Client: The target is a DUF6950 domain-containing protein from Enterobacteriaceae.

Target sequence: MLKTRLITDYINSLIGQEFVQGENDCNIIACKIIDILAGTDLYNSLYKKYSTKEEGLKICKELSGYTNILQPIKKHFKLVTDDLQDGDLLVTAHKLGNRKYYSVVPHYSGYGLVEEDGIWMTIPVSDIDYEQVYRFGGE

Starting minibinder: MTDEELRDLFRQFIRAVFAAQRLISIALARRRRGEPTDGDDEIEERLASALEYAAKAEDLVDDEEDREFFRRFYEQFYRQYREVRRRRRR

Predicted structure:
């Protein structure tokens, strides 16, 4: 159960903490979870390398090789439509001006990790709006 | 224990953890806004349930790293549980 323990410990460490762009925003969190599941090194490439969303969007390709978080998600995860499972990533597309970016909510045991009023908390997935679900494909 | 039974044990426990942590996070947010926090009864109940589950899970699992995981969460939640009970005695 190593991967489950690592992800649970990480999510638990975030609950109740303040949102800090570049340290624990949803893309940084997604990077950590992808790293745990797929054995990549995305988190270290981006952690504390930016402090605003605009800055992150400008530099993420140079630092990580990807222009958005959906690219590494699609590399290691499959789009699914069945019942949610632990480790699934809930994805929604958004716009910032003319740029498209993605929010990602990790799902574990019927809860998703979301930011509310600057604080990370777990919310039942029935209360979360999302467009697509990605599941680790086991590479 | 089968691998599926072990996964289900972890899933049920993590659900209990996140349910308790959700209520704690809501209470923290309300305190930051200067609002009353009158949910300590439910927080205590959720923490007691999570503690009971962690103790049972620790007894059922064979792997020492898995056992240590449940032990660590038990210790964390026990401290929170005592704190909530202390507040309620006021």
């Amino acid at each position: 159960m190593l991967k489950t323990r690592l992800i649970t410990d990480y999510i638990n460490s975030l609950i109740g903490q303040e949102f800090v762009q570049g340290e624990n925003d949803c893309n940084i969190i997604a990077c950590k979870i992808i790293d745990i599941l797929a054995g990549t090194d995305l988190y270290n490439s981006l952690y504390k390398k930016y402090s605003t969303k605009e800055e992150g969007l400008k530099i993420c390709k140079e630092l990580s090789g990807y222009t958005n978080i959906l690219q590494p998600i699609k590399k290691h995860f499959k789009l699914v439509t069945d019942d949610l499972q632990d480790g699934d990533l809930l994805v929604t597309a958004h716009k910032l001006g003319n740029r498209k970016y993605y929010s990602v909510v990790p799902h574990y045991s019927g809860y998703g990790l979301v930011e509310e009023d600057g604080i990370w908390m777990t919310i039942p997935v029935s209360d979360i709006d999302y467009e697509q679900v990605y599941r680790f494909g086991g590479e | 224990m089968t691998d599926e039974e072990l996964r289900d044990l972890f899933r049920q426990f993590i659900r209990a953890v996140f349910a308790a942590q959700r209520l704690i996070s809501i209470a923290l947010a309300r305190r930051r806004r200067g609002e009353p926090t009158d949910g300590d009864d439910e927080i205590e109940e959720r923490l007691a349930s999570a503690l009971e589950y962690a103790a049972k899970a620790e007894d059922l699992v064979d792997d020492e790293e898995d056992r240590e995981f449940f032990r660590r969460f038990y210790e964390q939640f026990y401290r929170q549980y005592r704190e909530v009970r202390r507040r309620r005695r006021r």

Consultant: The structures are computed rather than measured, so every effect on binding is a prediction.

Client: Is the binder with F18H and Q21D predicted to bind worse than the starting design?

Consultant: Yes, far worse. In the parent, Phe18 rests against target Ile11, Ile15, Tyr111 and Thr122, while Gln21 touches target Ile15 and hydrogen-bonds to Asn12. The variant has no reliable pose. Added polarity may suit this largely hydrophobic patch poorly, but neither mutation can be blamed alone.

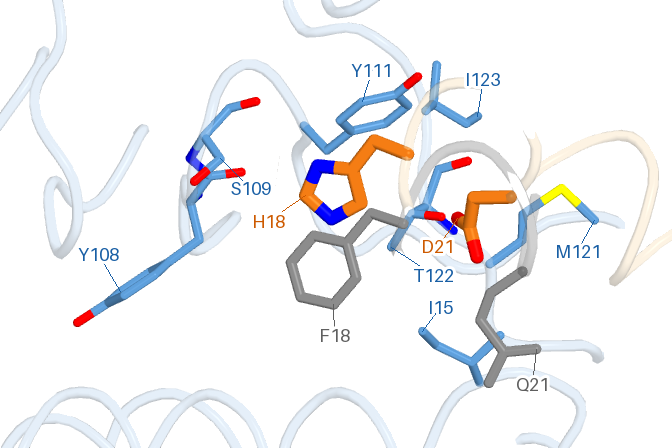
F18H and Q21D overlaid on the parent's pose near target Ile15, Tyr111 and Thr122, with old side chains gray, new ones orange and target residues blue. In every panel, a dashed line is a polar contact in that particular model; the discussion ignores those that don't recur across predictions.

Client: Is the design with R15N and F18H predicted to be the better binder?

Consultant: No, it is predicted to be much worse. The parent's Arg15 hydrogen-bonds to the backbone of target Ser109, but this variant cannot be placed with confidence. F18H recurs, which casts suspicion on replacing the phenyl ring without isolating it.

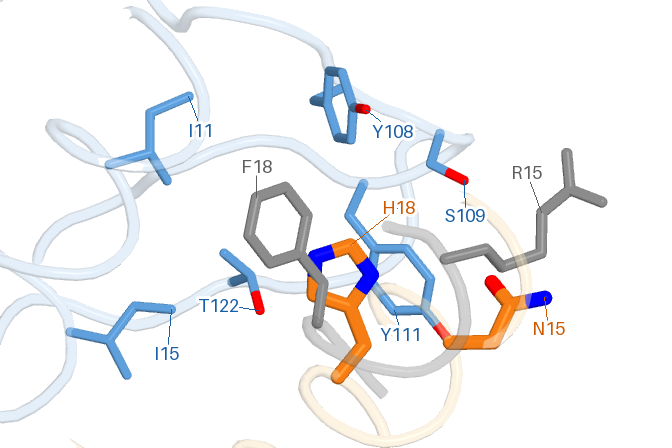
R15N and F18H near target Ile11, Ile15, Ser109 and Tyr111.

Client: Where does I14S land relative to the parent?

Consultant: Far below it in predicted binding. Ile14, on the binder's first helix, packs against target Thr8, Tyr108 and Ser109; serine only grazes Thr8 and Ser109. Binder Phe18 picks up target Tyr108, but a small polar residue probably leaves position 14 underfilled.

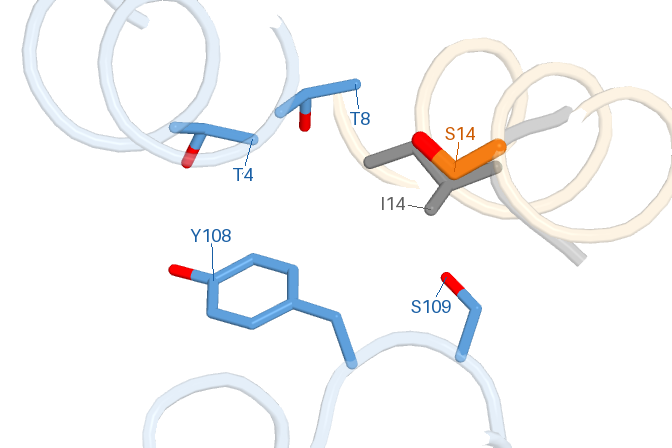
I14S beside target Thr8, Tyr108 and Ser109.

Client: Can you tell me how binding shifts, if at all, with F73K?

Consultant: Predicted binding shifts sharply downward. Phe73, on the binder's third helix, lies against target Asn12. Lysine instead forms a salt bridge with target Asp9, while binder Phe69 loses target Thr8 and binder Gln21 loses its hydrogen bond. The charge pair apparently cannot replace the ring's packing.

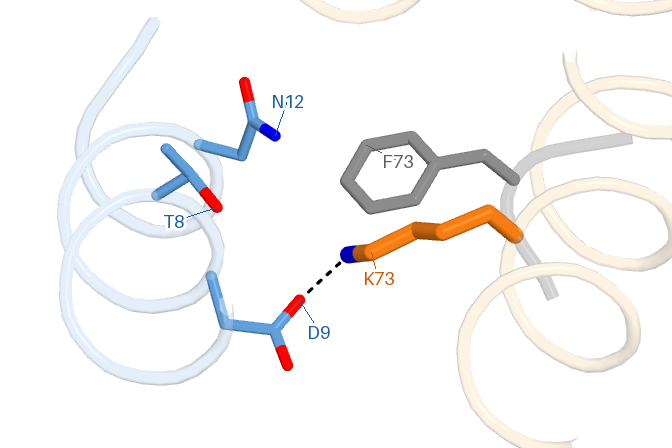
F73K beside target Thr8, Asp9 and Asn12.

Client: Is the design with F73N and Q76L worse at binding than the parent?

Consultant: Yes, it is predicted to be far worse. Binder Asn73 hydrogen-bonds to target Asp9 and Asn12, while Leu76 replaces Gln76's hydrogen bond to target Asn12 with packing. Binder Ile14 also loses its packing, suggesting that changes on the third helix can unseat part of the first.

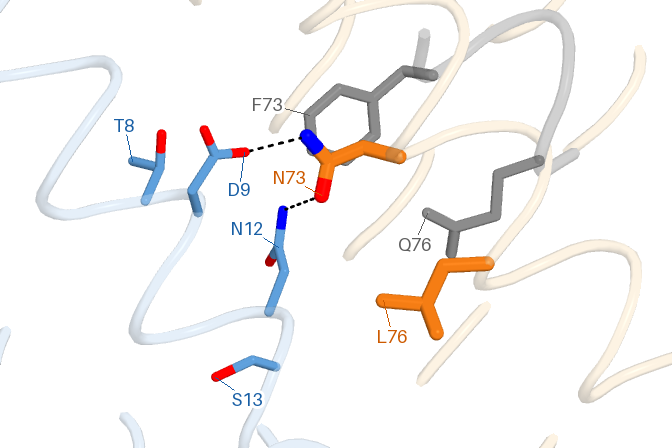
F73N and Q76L near target Asp9 and Asn12.

Client: Are R7I and R11N together predicted to make a better binder?

Consultant: No, a much worse one is predicted. In the parent, Arg7 lies against target Met1, and Arg11 meets target Ser109 through packing and a backbone hydrogen bond. The variant's placement is too uncertain for contacts to explain the drop.

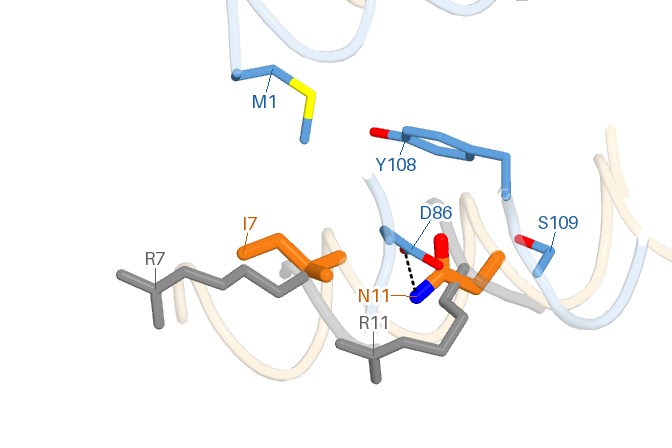
R7I and R11N near target Met1, Asp86 and Ser109.

Client: Where does A19M with E65R stand against the parent?

Consultant: Far below it in modelled binding. Binder Met19 packs against target Tyr111, which alanine only brushes. However, binder Glu65's salt bridge to target Arg5 gives way to arginine facing arginine. Repulsion is a plausible cause, though the mutations are not separated.

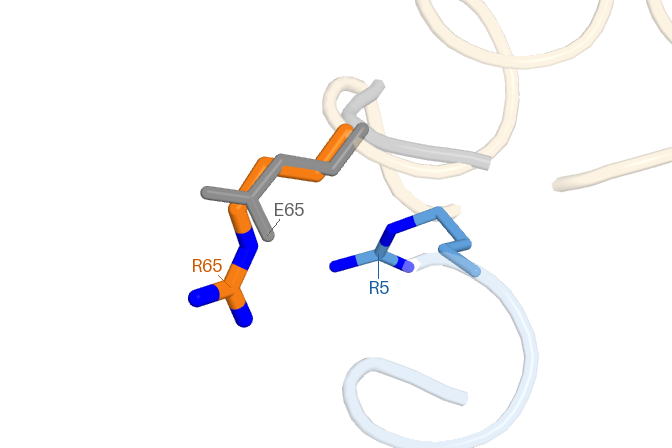
E65R beside target Arg5.

Client: How does binding shift, if at all, with D66W?

Consultant: It is predicted to fall steeply. Binder Asp66 touches target Met1 and forms a salt bridge with target Arg5; with tryptophan, no dependable pose emerges. Lost charge, added bulk or both could be responsible.

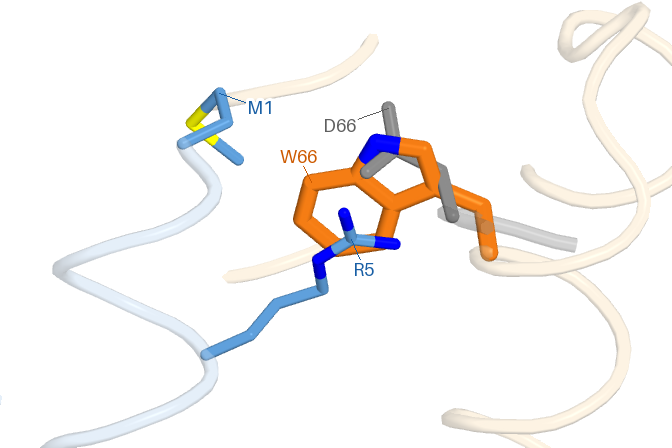
D66W beside target Met1 and Arg5.

Client: Does the design with Q21E and R33K bind worse than the parent?

Consultant: No, they are predicted to be comparable, and the parent stays. Binder Glu21 keeps the contact with target Ile15 but loses the hydrogen bond to Asn12, so that bond seems dispensable. Binder residue 33 only skims target Asp117 either way.

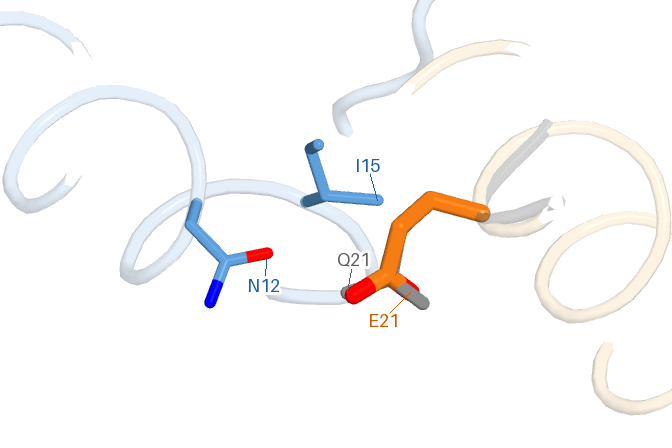
Q21E beside target Asn12 and Ile15.

Client: Is I14H with F69Y predicted to be the better binder here?

Consultant: No, predicted far worse. Binder His14 keeps target Thr8 but loses Tyr108 and Ser109. Binder Tyr69 still lies against target Arg5 and Asp9, and hydrogen-bonds to Thr8 instead of packing there. The loss at position 14 echoes I14S, although either mutation may contribute.

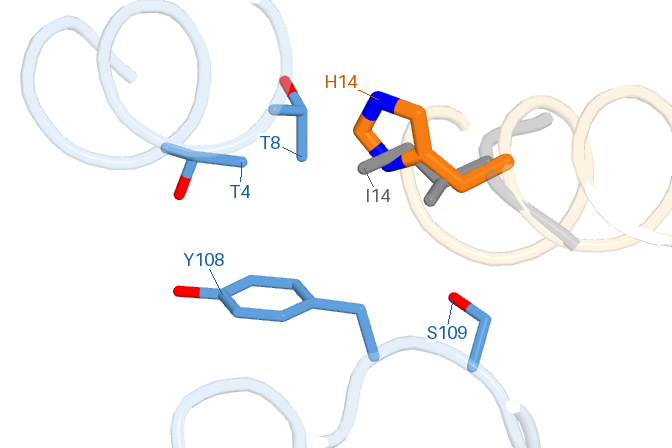
I14H beside target Thr8, Tyr108 and Ser109.

Client: Where does R15Y with R72N land?

Consultant: Far below the parent in predicted binding. The mutations remove the arginines that reach the target's Ser109 backbone and pair with its Asp9, respectively. Without a trustworthy pose, the cause remains unclear.

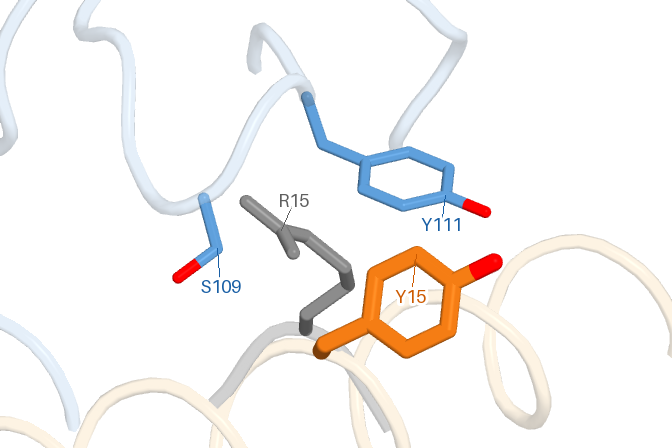
R15Y beside target Ser109 and Tyr111.

Client: Can you tell me whether binding shifts with R11A?

Consultant: Predicted binding hardly shifts, so the parent is kept. Binder Ala11 gives up packing against target Ser109 but retains the backbone hydrogen bond to it. The long side chain appears to add little.

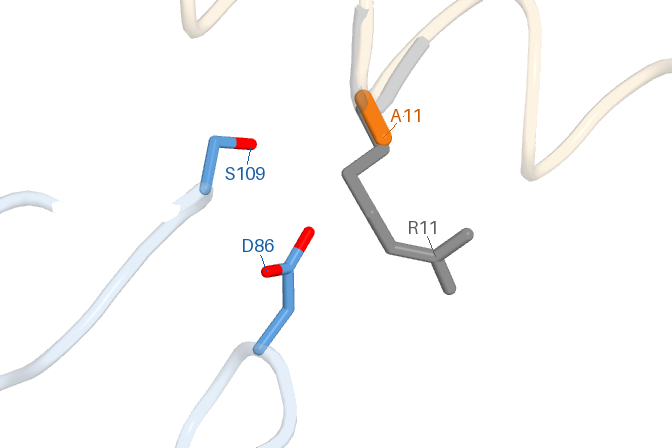
R11A beside target Asp86 and Ser109.

Client: Is the design with R15G and E65G a worse binder than the parent?

Consultant: No, it is predicted to be better, and becomes the parent. Binder Gly15 loses arginine's hydrogen bond to target Ser109. Binder Gly65 meets target Arg5 through a backbone hydrogen bond in place of the salt bridge, and binder Phe73 gains target Thr8. The helices may settle more favorably, but the contacts do not clearly explain the gain or assign it to either mutation.

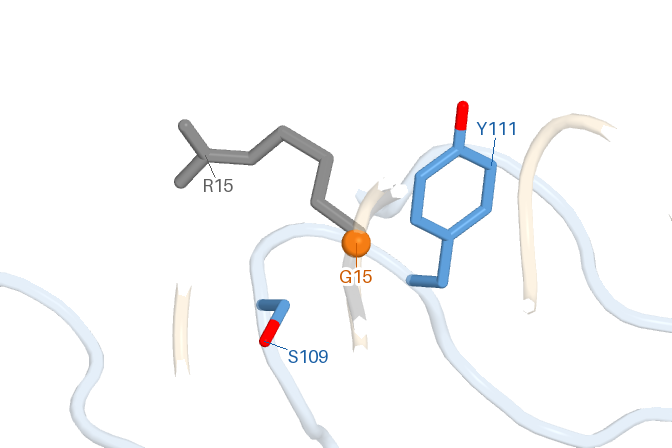
R15G beside target Ser109 and Tyr111.

Client: Is the A29L variant predicted to be the better binder?

Consultant: Yes, predicted better, and it is carried forward. Binder Ala29 has no consistent target contact, whereas leucine reaches target Asp117 and Ile119. Salt bridges also appear from binder Arg32 to target Glu18 and from binder Arg33 to target Asp117. The larger hydrophobic side chain probably extends the interface and steadies this end of the helix.

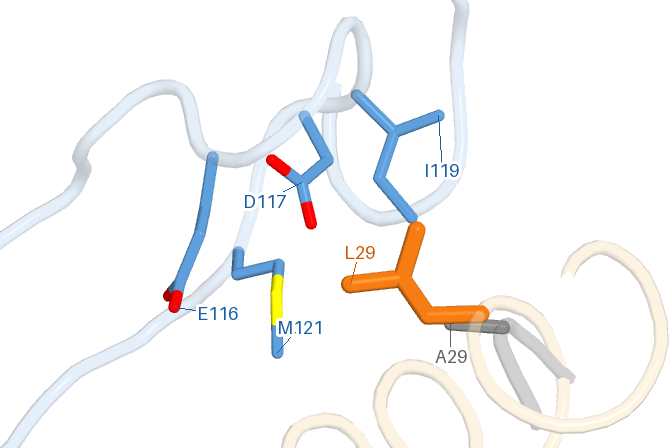
A29L beside target Asp117 and Ile119.

Client: Where does A19G with R22F land relative to this parent?

Consultant: On par in predicted binding, so neither mutation is kept. Binder Arg22 touches target Thr122 and Pro124; phenylalanine adds Tyr111, Met121 and Ile123, and a backbone hydrogen bond with Thr122 remains. Binder residue 19 still only grazes target Tyr111, and binder Gln21 loses its hydrogen bond. Glycine's cost to helix stability might offset the broader packing.

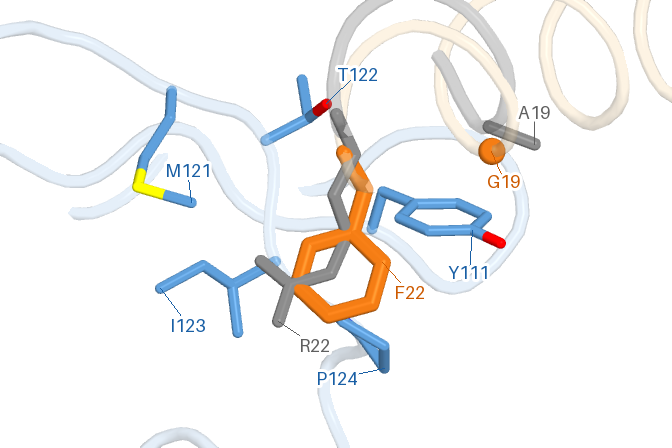
A19G and R22F near target Tyr111, Thr122 and Pro124.

Client: How, if at all, does binding move with F10K and F18M?

Consultant: It moves far downward in the prediction. The parent's Phe10 rests on target Met1 and Arg5, and its Phe18 covers the patch around target Ile11 and Ile15. The variant has no credible pose. Lysine may repel Arg5, and methionine may fill the patch less well than a ring.

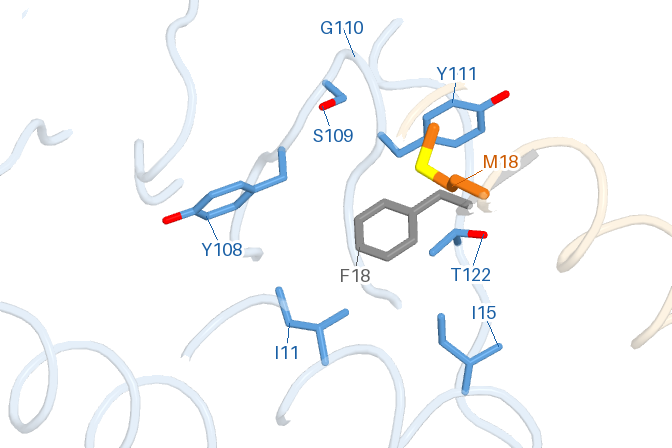
F18M overlaid on the parent's pose near target Ile11, Ile15 and Tyr111.

Client: Is I14V with A50L worse at binding than the parent?

Consultant: No, it is predicted to be better, and both mutations are kept. Binder Val14 holds target Thr8 and Ser109 but releases Tyr108. Binder Phe10, Phe18 and Ala19 gain packing against target Thr4, Thr8 and Tyr111, respectively. Binder residue 50, on the second helix, has no lasting target contact before or after. Valine may allow closer seating, or leucine may stabilize the fold; their shares are unknown.

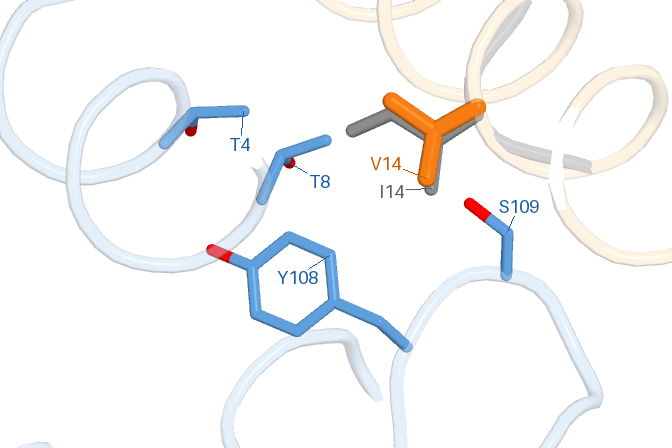
I14V beside target Thr4, Thr8, Tyr108 and Ser109.

Client: Where does F69E fall relative to the parent?

Consultant: Far below it in predicted binding. Binder Phe69 spans target Arg5, Thr8 and Asp9. Glutamate keeps only Arg5, adding a salt bridge, while binder Leu6 and Arg7 lose target Met1. As with F73K, a charge pair seems a poor substitute for aromatic packing.

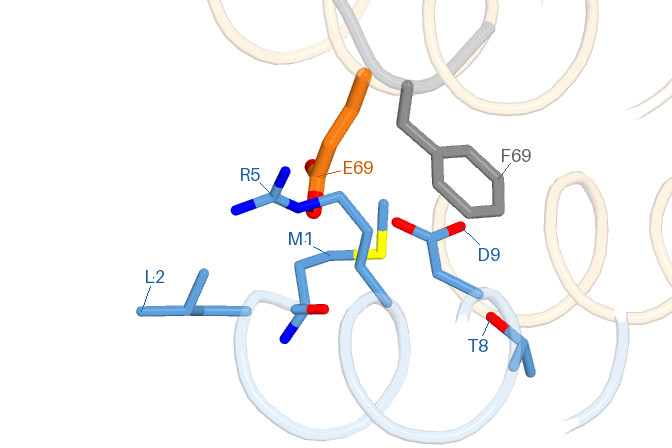
F69E beside target Arg5, Thr8 and Asp9.

Client: Which design is best overall?

Consultant: The one carrying I14V, R15G, A29L, A50L and E65G, which is predicted to bind far better than the start.

Final sequence: MTDEELRDLFRQFVGAVFAAQRLISIALLRRRRGEPTDGDDEIEERLASLLEYAAKAEDLVDDEGDREFFRRFYEQFYRQYREVRRRRRR

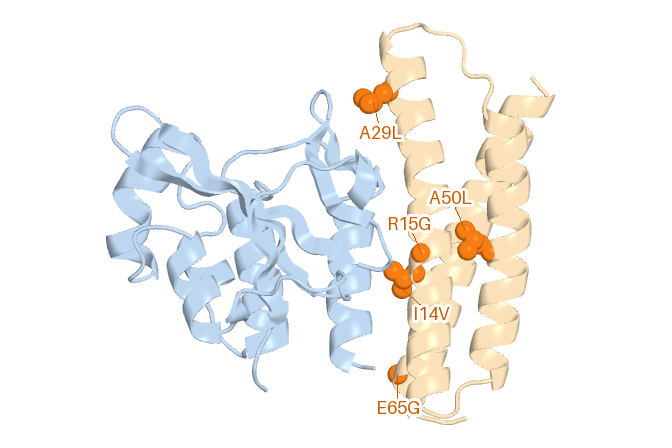
The whole final complex, with the target pale blue, the binder pale orange and side chains that differ from the start as orange spheres.

Client: What does this target want from a binder?

Consultant: The predictions favor a hydrophobic face across the binder's first and third helices: Phe10 against target Met1, Thr4 and Arg5; Phe18 against target Ile11, Ile15 and Tyr111; and Phe69 and Phe73 along the target helix from Arg5 to Asn12. They favor a branched aliphatic side chain at binder position 14 and leucine at 29, reaching target Ile119.

Around that face, the favored design pairs binder Asp66 with target Arg5, and binder Arg72, Arg32 and Arg33 with target Asp9, Glu18 and Asp117, respectively. Binder positions 11, 21 and 22 tolerate some substitution, and glycines at 15 and 65 are favored as a pair.

The predictions argue against polar residues at binder position 14, trading the interface phenylalanines for polar or charged side chains, tryptophan at 66 and, less certainly, positive charge near target Arg5. A new salt bridge or hydrogen bond does not appear to repay lost central packing.